# Fitting a minibinder to an archaeal HxlR family regulator

A tryptophan, with its broad double ring, stands out on one of the helices that form this binding site. The target is an archaeal transcriptional regulator of the HxlR family, possibly just one domain of it, and the binder is a helical protein of 80 residues.

Target sequence: MKESLIETTYSTEWSGIWQVLGCKWTFHILRFLAVQDAQFNQIQTAIDGLPASTLSTRLKALEEERIVSRTVEDSSPPTVEYSLTEKGTELAAIIEQIEELESRYA

Starting binder: SNLTPKQRADRRDFVTVALLNGYLRAEMEFGMTNEEIMALLEPFYFFLIERLDSGELNPEDDSQETYNRAFDEFIERVRQ

A model of the two together, with the target as the first chain:
């Protein structure tokens, strides 16, 4: 796909965002990762009622949209950590402002 | 209020998504700054509440088309 190598500079792209919106778990995951990087089990434990299969699917979708980064740590044994990307940090900040706005009128 | 805790959560989730969609569209389409967008989102919030209260919007209509239409209608209203 030759055009993909040409598209190297553009603003934050949100075109795929609707694929991850509409799920309350997405907002909870983003809020938690805005506070700390975490392993899968830490995220699941922090968010009451979040099924493992749902978390797995959400993290994969968020990684595909470049909102979350998945990193294998050089430890023994190796561990996997999730963190917000720059795009994810921007999204989390926007959501925080929206939720603050909502709370003023609730 | 007459809403159950679940109904309140679903309604809040809907409003959050609708506002986020509006934020991203205002940034992308109009080139607005964060401050300008947040000022726009306040009346949009009440627009959404109005239509949720009237039943013109349904929290179960969780689709991009619904969020886009709500924003389009709001912008049309503000322009008048």
């Amino acid at each position: 796909m030759k055009e993909s190598l040409i598209e190297t500079t553009y603003s934050t792209e949100w075109s795929g965002i609707w694929q991850v919106l509409g799920c309350k778990w997405t907002f909870h995951i983003l809020r938690f990762l805005a506070v700390q990087d975490a392993q899968f089990n830490q995220i699941q434990t922090a968010i009451d009622g979040l099924p493992a299969s749902t978390l797995s699917t959400r993290l994969k979708a968020l990684e595909e949209e470049r909102i979350v980064s998945r990193t294998v740590e050089d430890s023994s044994p190796p561990t996997v950590e999730y963190s917000l990307t720059e795009k994810g940090t921007e999204l989390a900040a926007i959501i925080e402002q929206i939720e603050e706005l909502e709370s003023r009128y609730a | 209020s007459n809403l159950t805790p679940k109904q309140r959560a679903d309604r809040r989730d809907f409003v959050t998504v609708a506002l986020l969609n509006g934020y991203l569209r205002a940034e992308m389409e109009f080139g607005m700054t964060n401050e300008e967008i947040m000022a726009l989102l306040e009346p949009f919030y009440f627009f959404l509440i109005e239509r949720l209260d009237s039943g013109e919007l349904n929290p179960e209509d969780d689709s991009q088309e619904t969020y886009n239409r709500a924003f389009d209608e709001f912008i049309e209203r503000v322009r008048q």

All structures and binding effects described here come from prediction, not measurement. Each candidate carries mutations in the binder and is compared with the incumbent, the best design up to that point.

## The binder's first two helices

What does proline in place of Phe46, in helix 2, do?

Prediction: Binding is expected to stay about the same, and the starting design remains the incumbent. Phe46 rests against the target's Tyr105, while proline makes no steady contact. The binder's Glu42 also stops packing on Tyr105 but gains a salt bridge to the target's Arg104, which may compensate.

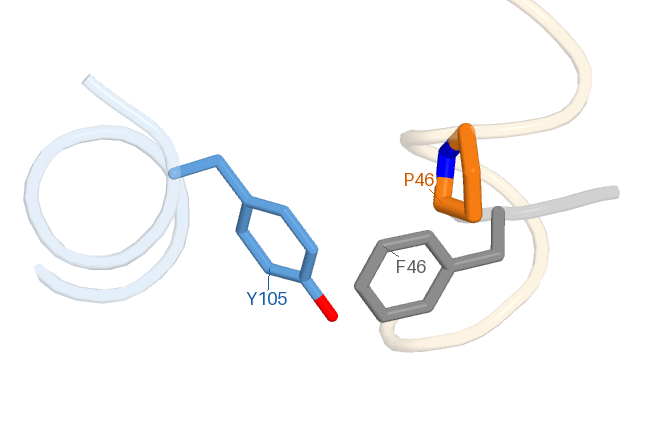
Proline (new, orange) in place of Phe46 (old, gray), with the target's Tyr105 in blue. These views use one predicted model apiece and draw its polar contacts as dashes; the text goes by what most predictions agree on, which may be fewer bonds.

How does leucine fare in place of Tyr23, in helix 1?

Prediction: It is predicted to impair binding severely and is dropped. Tyrosine lies against the target's Ile94, whereas leucine only grazes Ile94 and Ile98. The binder shifts, and its Asn34 loses a hydrogen bond to the target's Gln97. Leucine is hydrophobic too, so the ring's reach or flat shape probably matters.

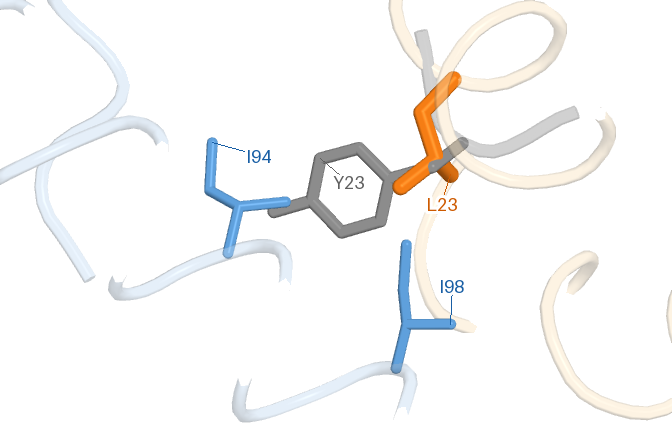
Leucine in place of Tyr23, with the target's Ile94 and Ile98.

What follows from phenylalanine in place of Leu19, glutamine in place of Phe46 and valine in place of Asp62?

Prediction: Together they are predicted to impair binding greatly, so none is kept. Phe19 keeps leucine's contact with the target's Ile98 but trades Glu102 for Leu101. Gln46 hardly reaches the target's Tyr105, and Val62, in a loop, loses aspartate's contact with the target's Gly22. The binder's Leu20 and Leu41 both leave Ile98, suggesting disturbed hydrophobic packing.

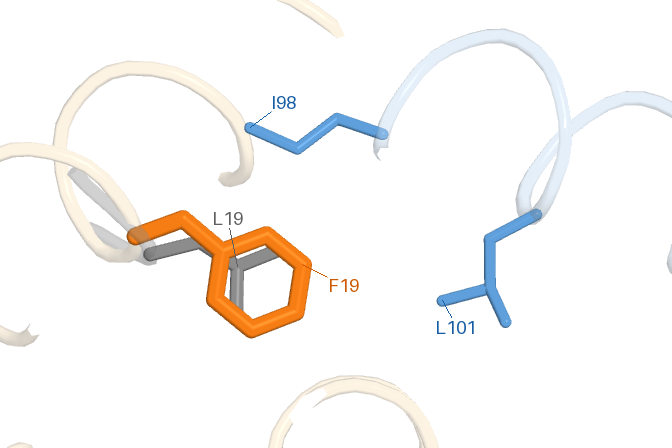
Phenylalanine in place of Leu19, with the target's Ile98 and Leu101 and the old binder laid onto the new pose.

Suppose the candidate has tyrosine in place of Leu19, phenylalanine in place of Met38 and asparagine in place of Phe46?

Prediction: A large loss of binding is predicted, and the incumbent stands. No reliable bound structure emerges. Leu19 and Met38 ordinarily cover the target's Ile98 and Leu101, respectively, and two rings might crowd that stretch, though no single mutation can be blamed.

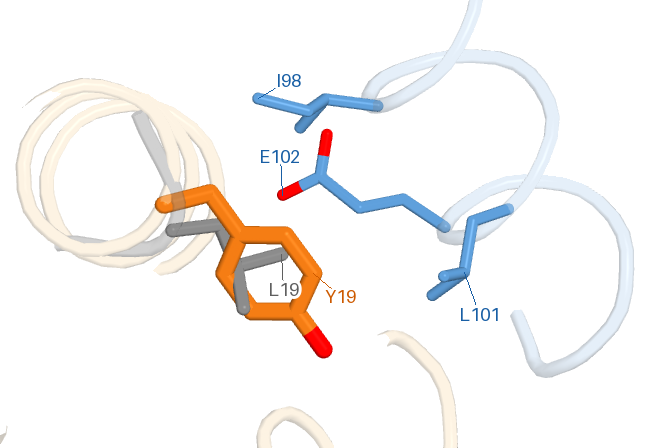
Tyrosine in place of Leu19, laid onto the earlier pose beside the target's Ile98, Leu101 and Glu102.

What about isoleucine in place of Tyr23, aspartate in place of Leu24 and valine in place of Leu41?

Prediction: This set is predicted to impair binding sharply and is discarded. The binder's placement becomes uncertain. The original residues all meet nonpolar target side chains: Tyr23 meets Ile94, Leu24 meets Trp14 and Ile17, and Leu41 meets Ile98. Shorter side chains and a charge plausibly suit that surface poorly.

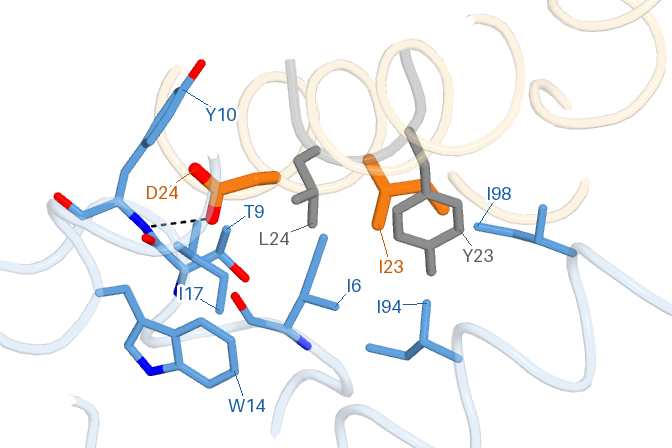
Aspartate in place of Leu24 and isoleucine in place of Tyr23, with target residues including Trp14, Ile17 and Ile94.

How does the binder respond to leucine in place of Tyr23, isoleucine in place of Leu24 and isoleucine in place of Met38?

Prediction: Modelled binding falls steeply, leaving the incumbent unchanged. There is no dependable structure to inspect. Leu23 is already costly alone, so this says little about either isoleucine.

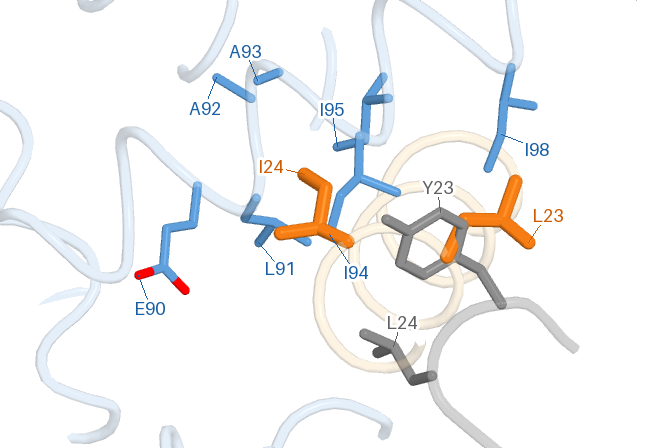
Isoleucine in place of Leu24 and leucine in place of Tyr23, laid onto the earlier pose near the target's Leu91, Ile94 and Ile98.

What comes of histidine in place of Tyr23, tyrosine in place of Met28 and isoleucine in place of Asn34?

Prediction: The trio is predicted to impair binding and is not retained. Histidine preserves the contact with the target's Ile94. However, Tyr28 gives up methionine's packing on the target's Trp14 and merely brushes Glu90, while Ile34 cannot make asparagine's hydrogen bond to the target's Gln97. Either loss could contribute.

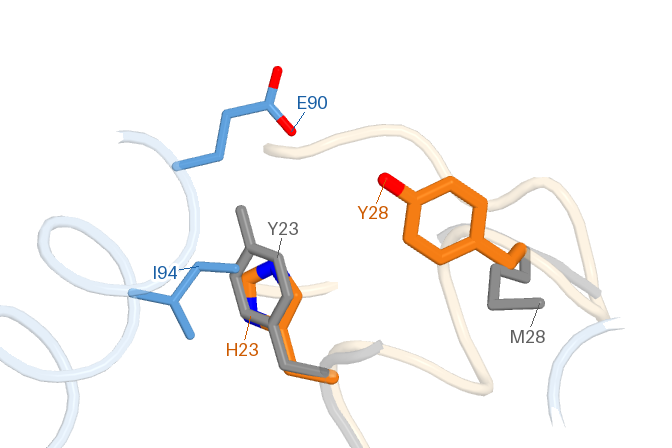
Tyrosine in place of Met28 and histidine in place of Tyr23, with the target's Glu90 and Ile94 and the old binder laid onto the new pose.

## Along the face of helix 1

What is the effect of glutamine in place of Asn21?

Prediction: It is predicted to improve binding, and this candidate becomes the incumbent. Asparagine has no steady target contact, but glutamine, one carbon longer, lies against the target's Trp18. The binder's Leu24 now meets Trp18 too, and its Asp13 reaches the target's Lys24 and Phe27. The extra length may help the whole helix settle.

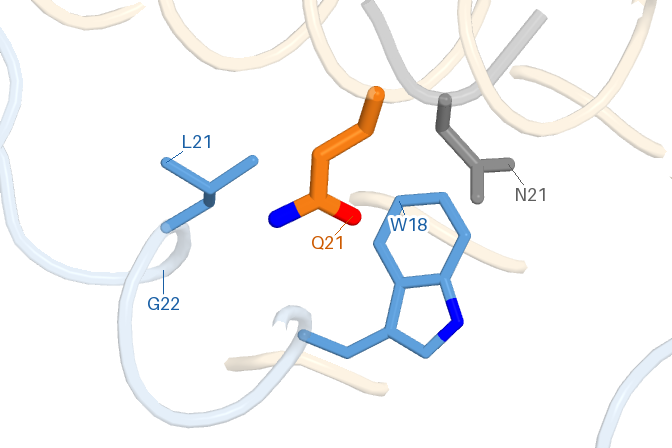
Glutamine in place of Asn21, with the target's Trp18, Leu21 and Gly22.

Where does phenylalanine in place of Arg25 lead?

Prediction: Computed binding is essentially unchanged, so arginine stays. Both side chains lean on the target's Trp18, and phenylalanine adds the target's Leu5, Ile6 and Thr9. The contacts do not explain why this broader coverage brings no gain.

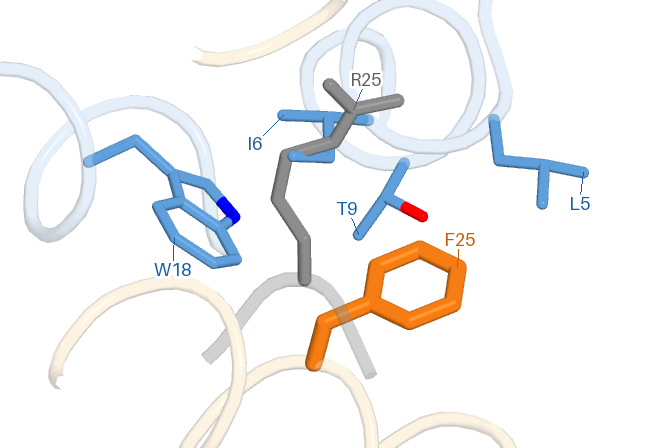
Phenylalanine in place of Arg25, with the target's Leu5, Ile6, Thr9 and Trp18.

What happens with asparagine in place of Val17, methionine in place of Leu20 and isoleucine in place of Glu42?

Prediction: The combination is predicted to impair binding heavily and is set aside. It yields no trustworthy complex. In the incumbent, Val17 meets the target's Gly22 and Phe27, Leu20 nestles among the target's Leu21, Ile94, Ile95 and Ile98, and Glu42 hydrogen-bonds to the target's Tyr105. Adding polarity at the first site, changing shape at the second or losing the bond could each be responsible.

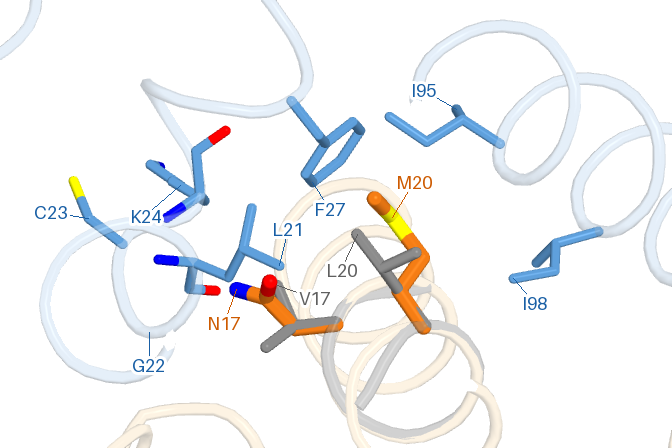
Methionine in place of Leu20 and asparagine in place of Val17, laid onto the earlier pose near the target's Leu21, Phe27 and Ile98.

And with phenylalanine in place of Leu24, lysine in place of Met28 and, in helix 3, aspartate in place of Gln64?

Prediction: These mutations are predicted to improve binding, and all three enter the new incumbent. Of the target's residues, Leu24 packs only on Trp18 at this stage, whereas Phe24 spans Trp14, Ile17, Trp18, Leu21, Leu91 and Ile94. Lys28 surrenders methionine's packing on the target's Thr9, Trp14 and Trp18, just skimming the last, and position 64 remains marginal. A ring filling a hydrophobic pocket is the likeliest explanation, but Phe24 is not tested alone.

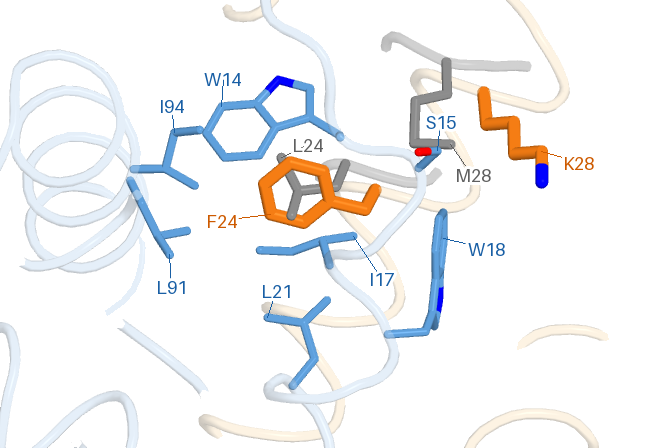
Phenylalanine in place of Leu24 and lysine in place of Met28, with target residues including Trp14, Trp18, Leu21 and Ile94.

What does glutamate in place of Lys28 change?

Prediction: Binding is predicted to hold roughly level, and lysine is retained. Glutamate turns a glancing contact with the target's Trp18 into a hydrogen bond. Such a bond may gain little if it only replaces one to water, and the position seems to accept either charge.

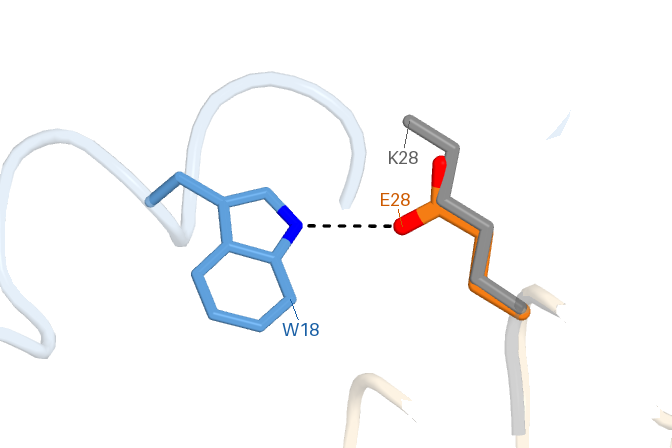
Glutamate in place of Lys28, with the target's Trp18.

## Where helices 1 and 2 meet the target

What results from proline in place of Val15, methionine in place of Gln21 and aspartate in place of Glu42?

Prediction: The three are predicted to impair binding markedly, and the incumbent stays. Pro15 loses most of valine's contact with the target's Glu102. Met21 meets the target's Trp18, whereas Gln21 in this incumbent meets Leu21. Asp42 preserves the packing and hydrogen bond to the target's Tyr105. The binder moves, breaking the salt bridge from its Asp13 to the target's Lys24. Proline may distort helix 1, though its effect is not isolated.

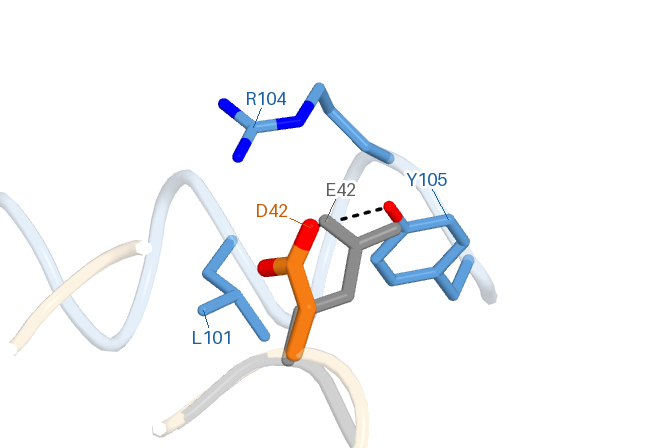
Aspartate in place of Glu42, with the target's Leu101, Arg104 and Tyr105 and the old binder laid onto the new pose.

How does tyrosine do in place of Leu20?

Prediction: It is predicted to impair binding, so leucine stays. Leucine fits against the target's Leu21, Ile95 and Ile98. Tyrosine keeps Leu21, reaches the target's Phe27 and hydrogen-bonds to the backbone of its Cys23, but leaves both isoleucines. The new contacts apparently cannot repay the lost hydrophobic fit.

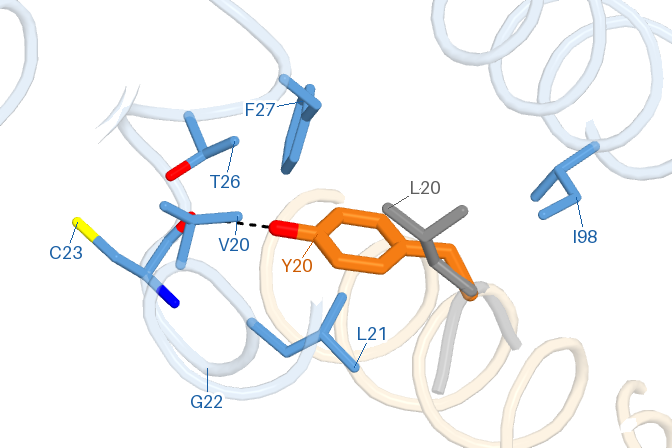
Tyrosine in place of Leu20, with target residues including Leu21, Cys23, Phe27 and Ile98.

What about tyrosine in place of Phe46?

Prediction: No real change in binding is expected, and phenylalanine remains. Either ring rests on the target's Tyr105, and the added hydroxyl finds no steady hydrogen bond with the target.

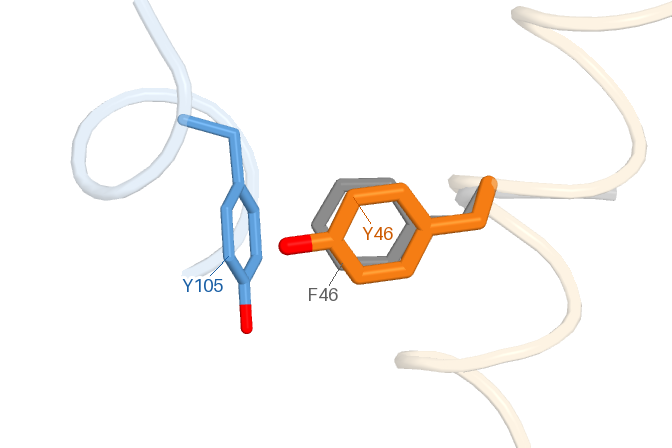
Tyrosine in place of Phe46, with the target's Tyr105.

What does glutamine in place of Met38 do?

Prediction: It is predicted to impair binding severely and is rejected. Methionine lies across the target's Gln97, Ile98 and Leu101. Glutamine, though similar in length, offers only a hydrogen bond to Gln97, and the salt bridge from the binder's Asp13 to the target's Lys24 also disappears. This spot appears to need a nonpolar cover.

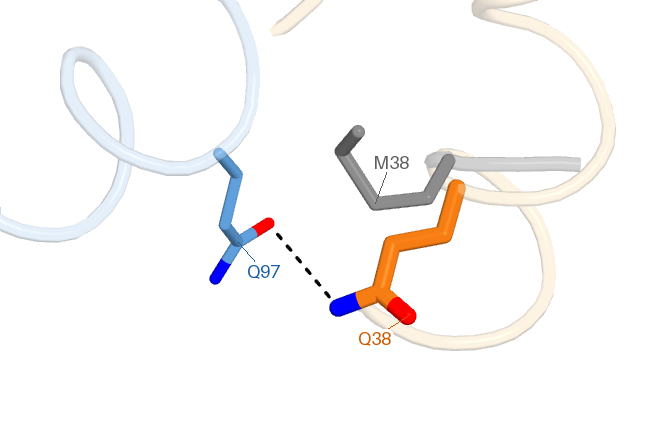
Glutamine in place of Met38, with the target's Gln97 and the old binder laid onto the new pose.

## The whole interface

The best design carries Gln21, Phe24, Lys28 and Asp64. It is predicted to bind far better than the starting design, with a confidently modelled interface.

Final binder: SNLTPKQRADRRDFVTVALLQGYFRAEKEFGMTNEEIMALLEPFYFFLIERLDSGELNPEDDSDETYNRAFDEFIERVRQ

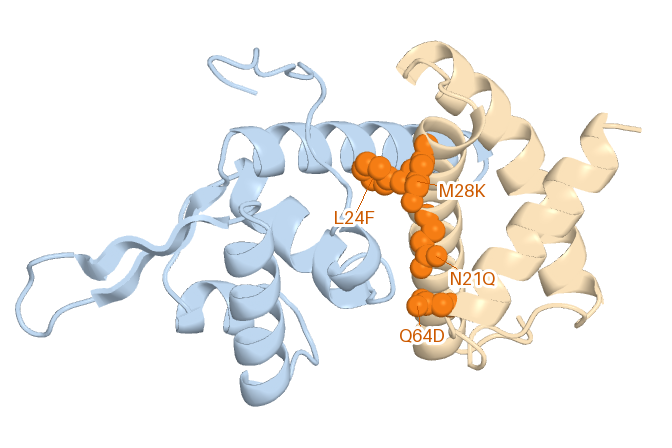
The final complex, with the target pale blue, the binder pale orange and the side chains that differ from the start as orange spheres.

The predictions favor close hydrophobic packing by the binder's first two helices. Position 20 suits leucine against the target's Leu21, Ile95 and Ile98, position 23 a tyrosine ring on Ile94, and position 38 methionine across Gln97, Ile98 and Leu101. Position 21 does better with glutamine than asparagine, and position 24 probably wants an aromatic ring in the pocket lined by the target's Trp14 and Trp18.

Around this core, the favored design keeps Leu19 and Leu41 on the target's Ile98, salt bridges from Asp10 and Asp13 to the target's Lys24, and hydrogen bonds from Thr16, Asn34 and Glu42 to the target's Glu102, Gln97 and Tyr105, respectively. Binder positions 25, 28 and 46 tolerate the single mutations tried. The predictions argue against swapping the ring at 23 for leucine, or trading nonpolar packing at 20 or 38 for a hydrogen bond.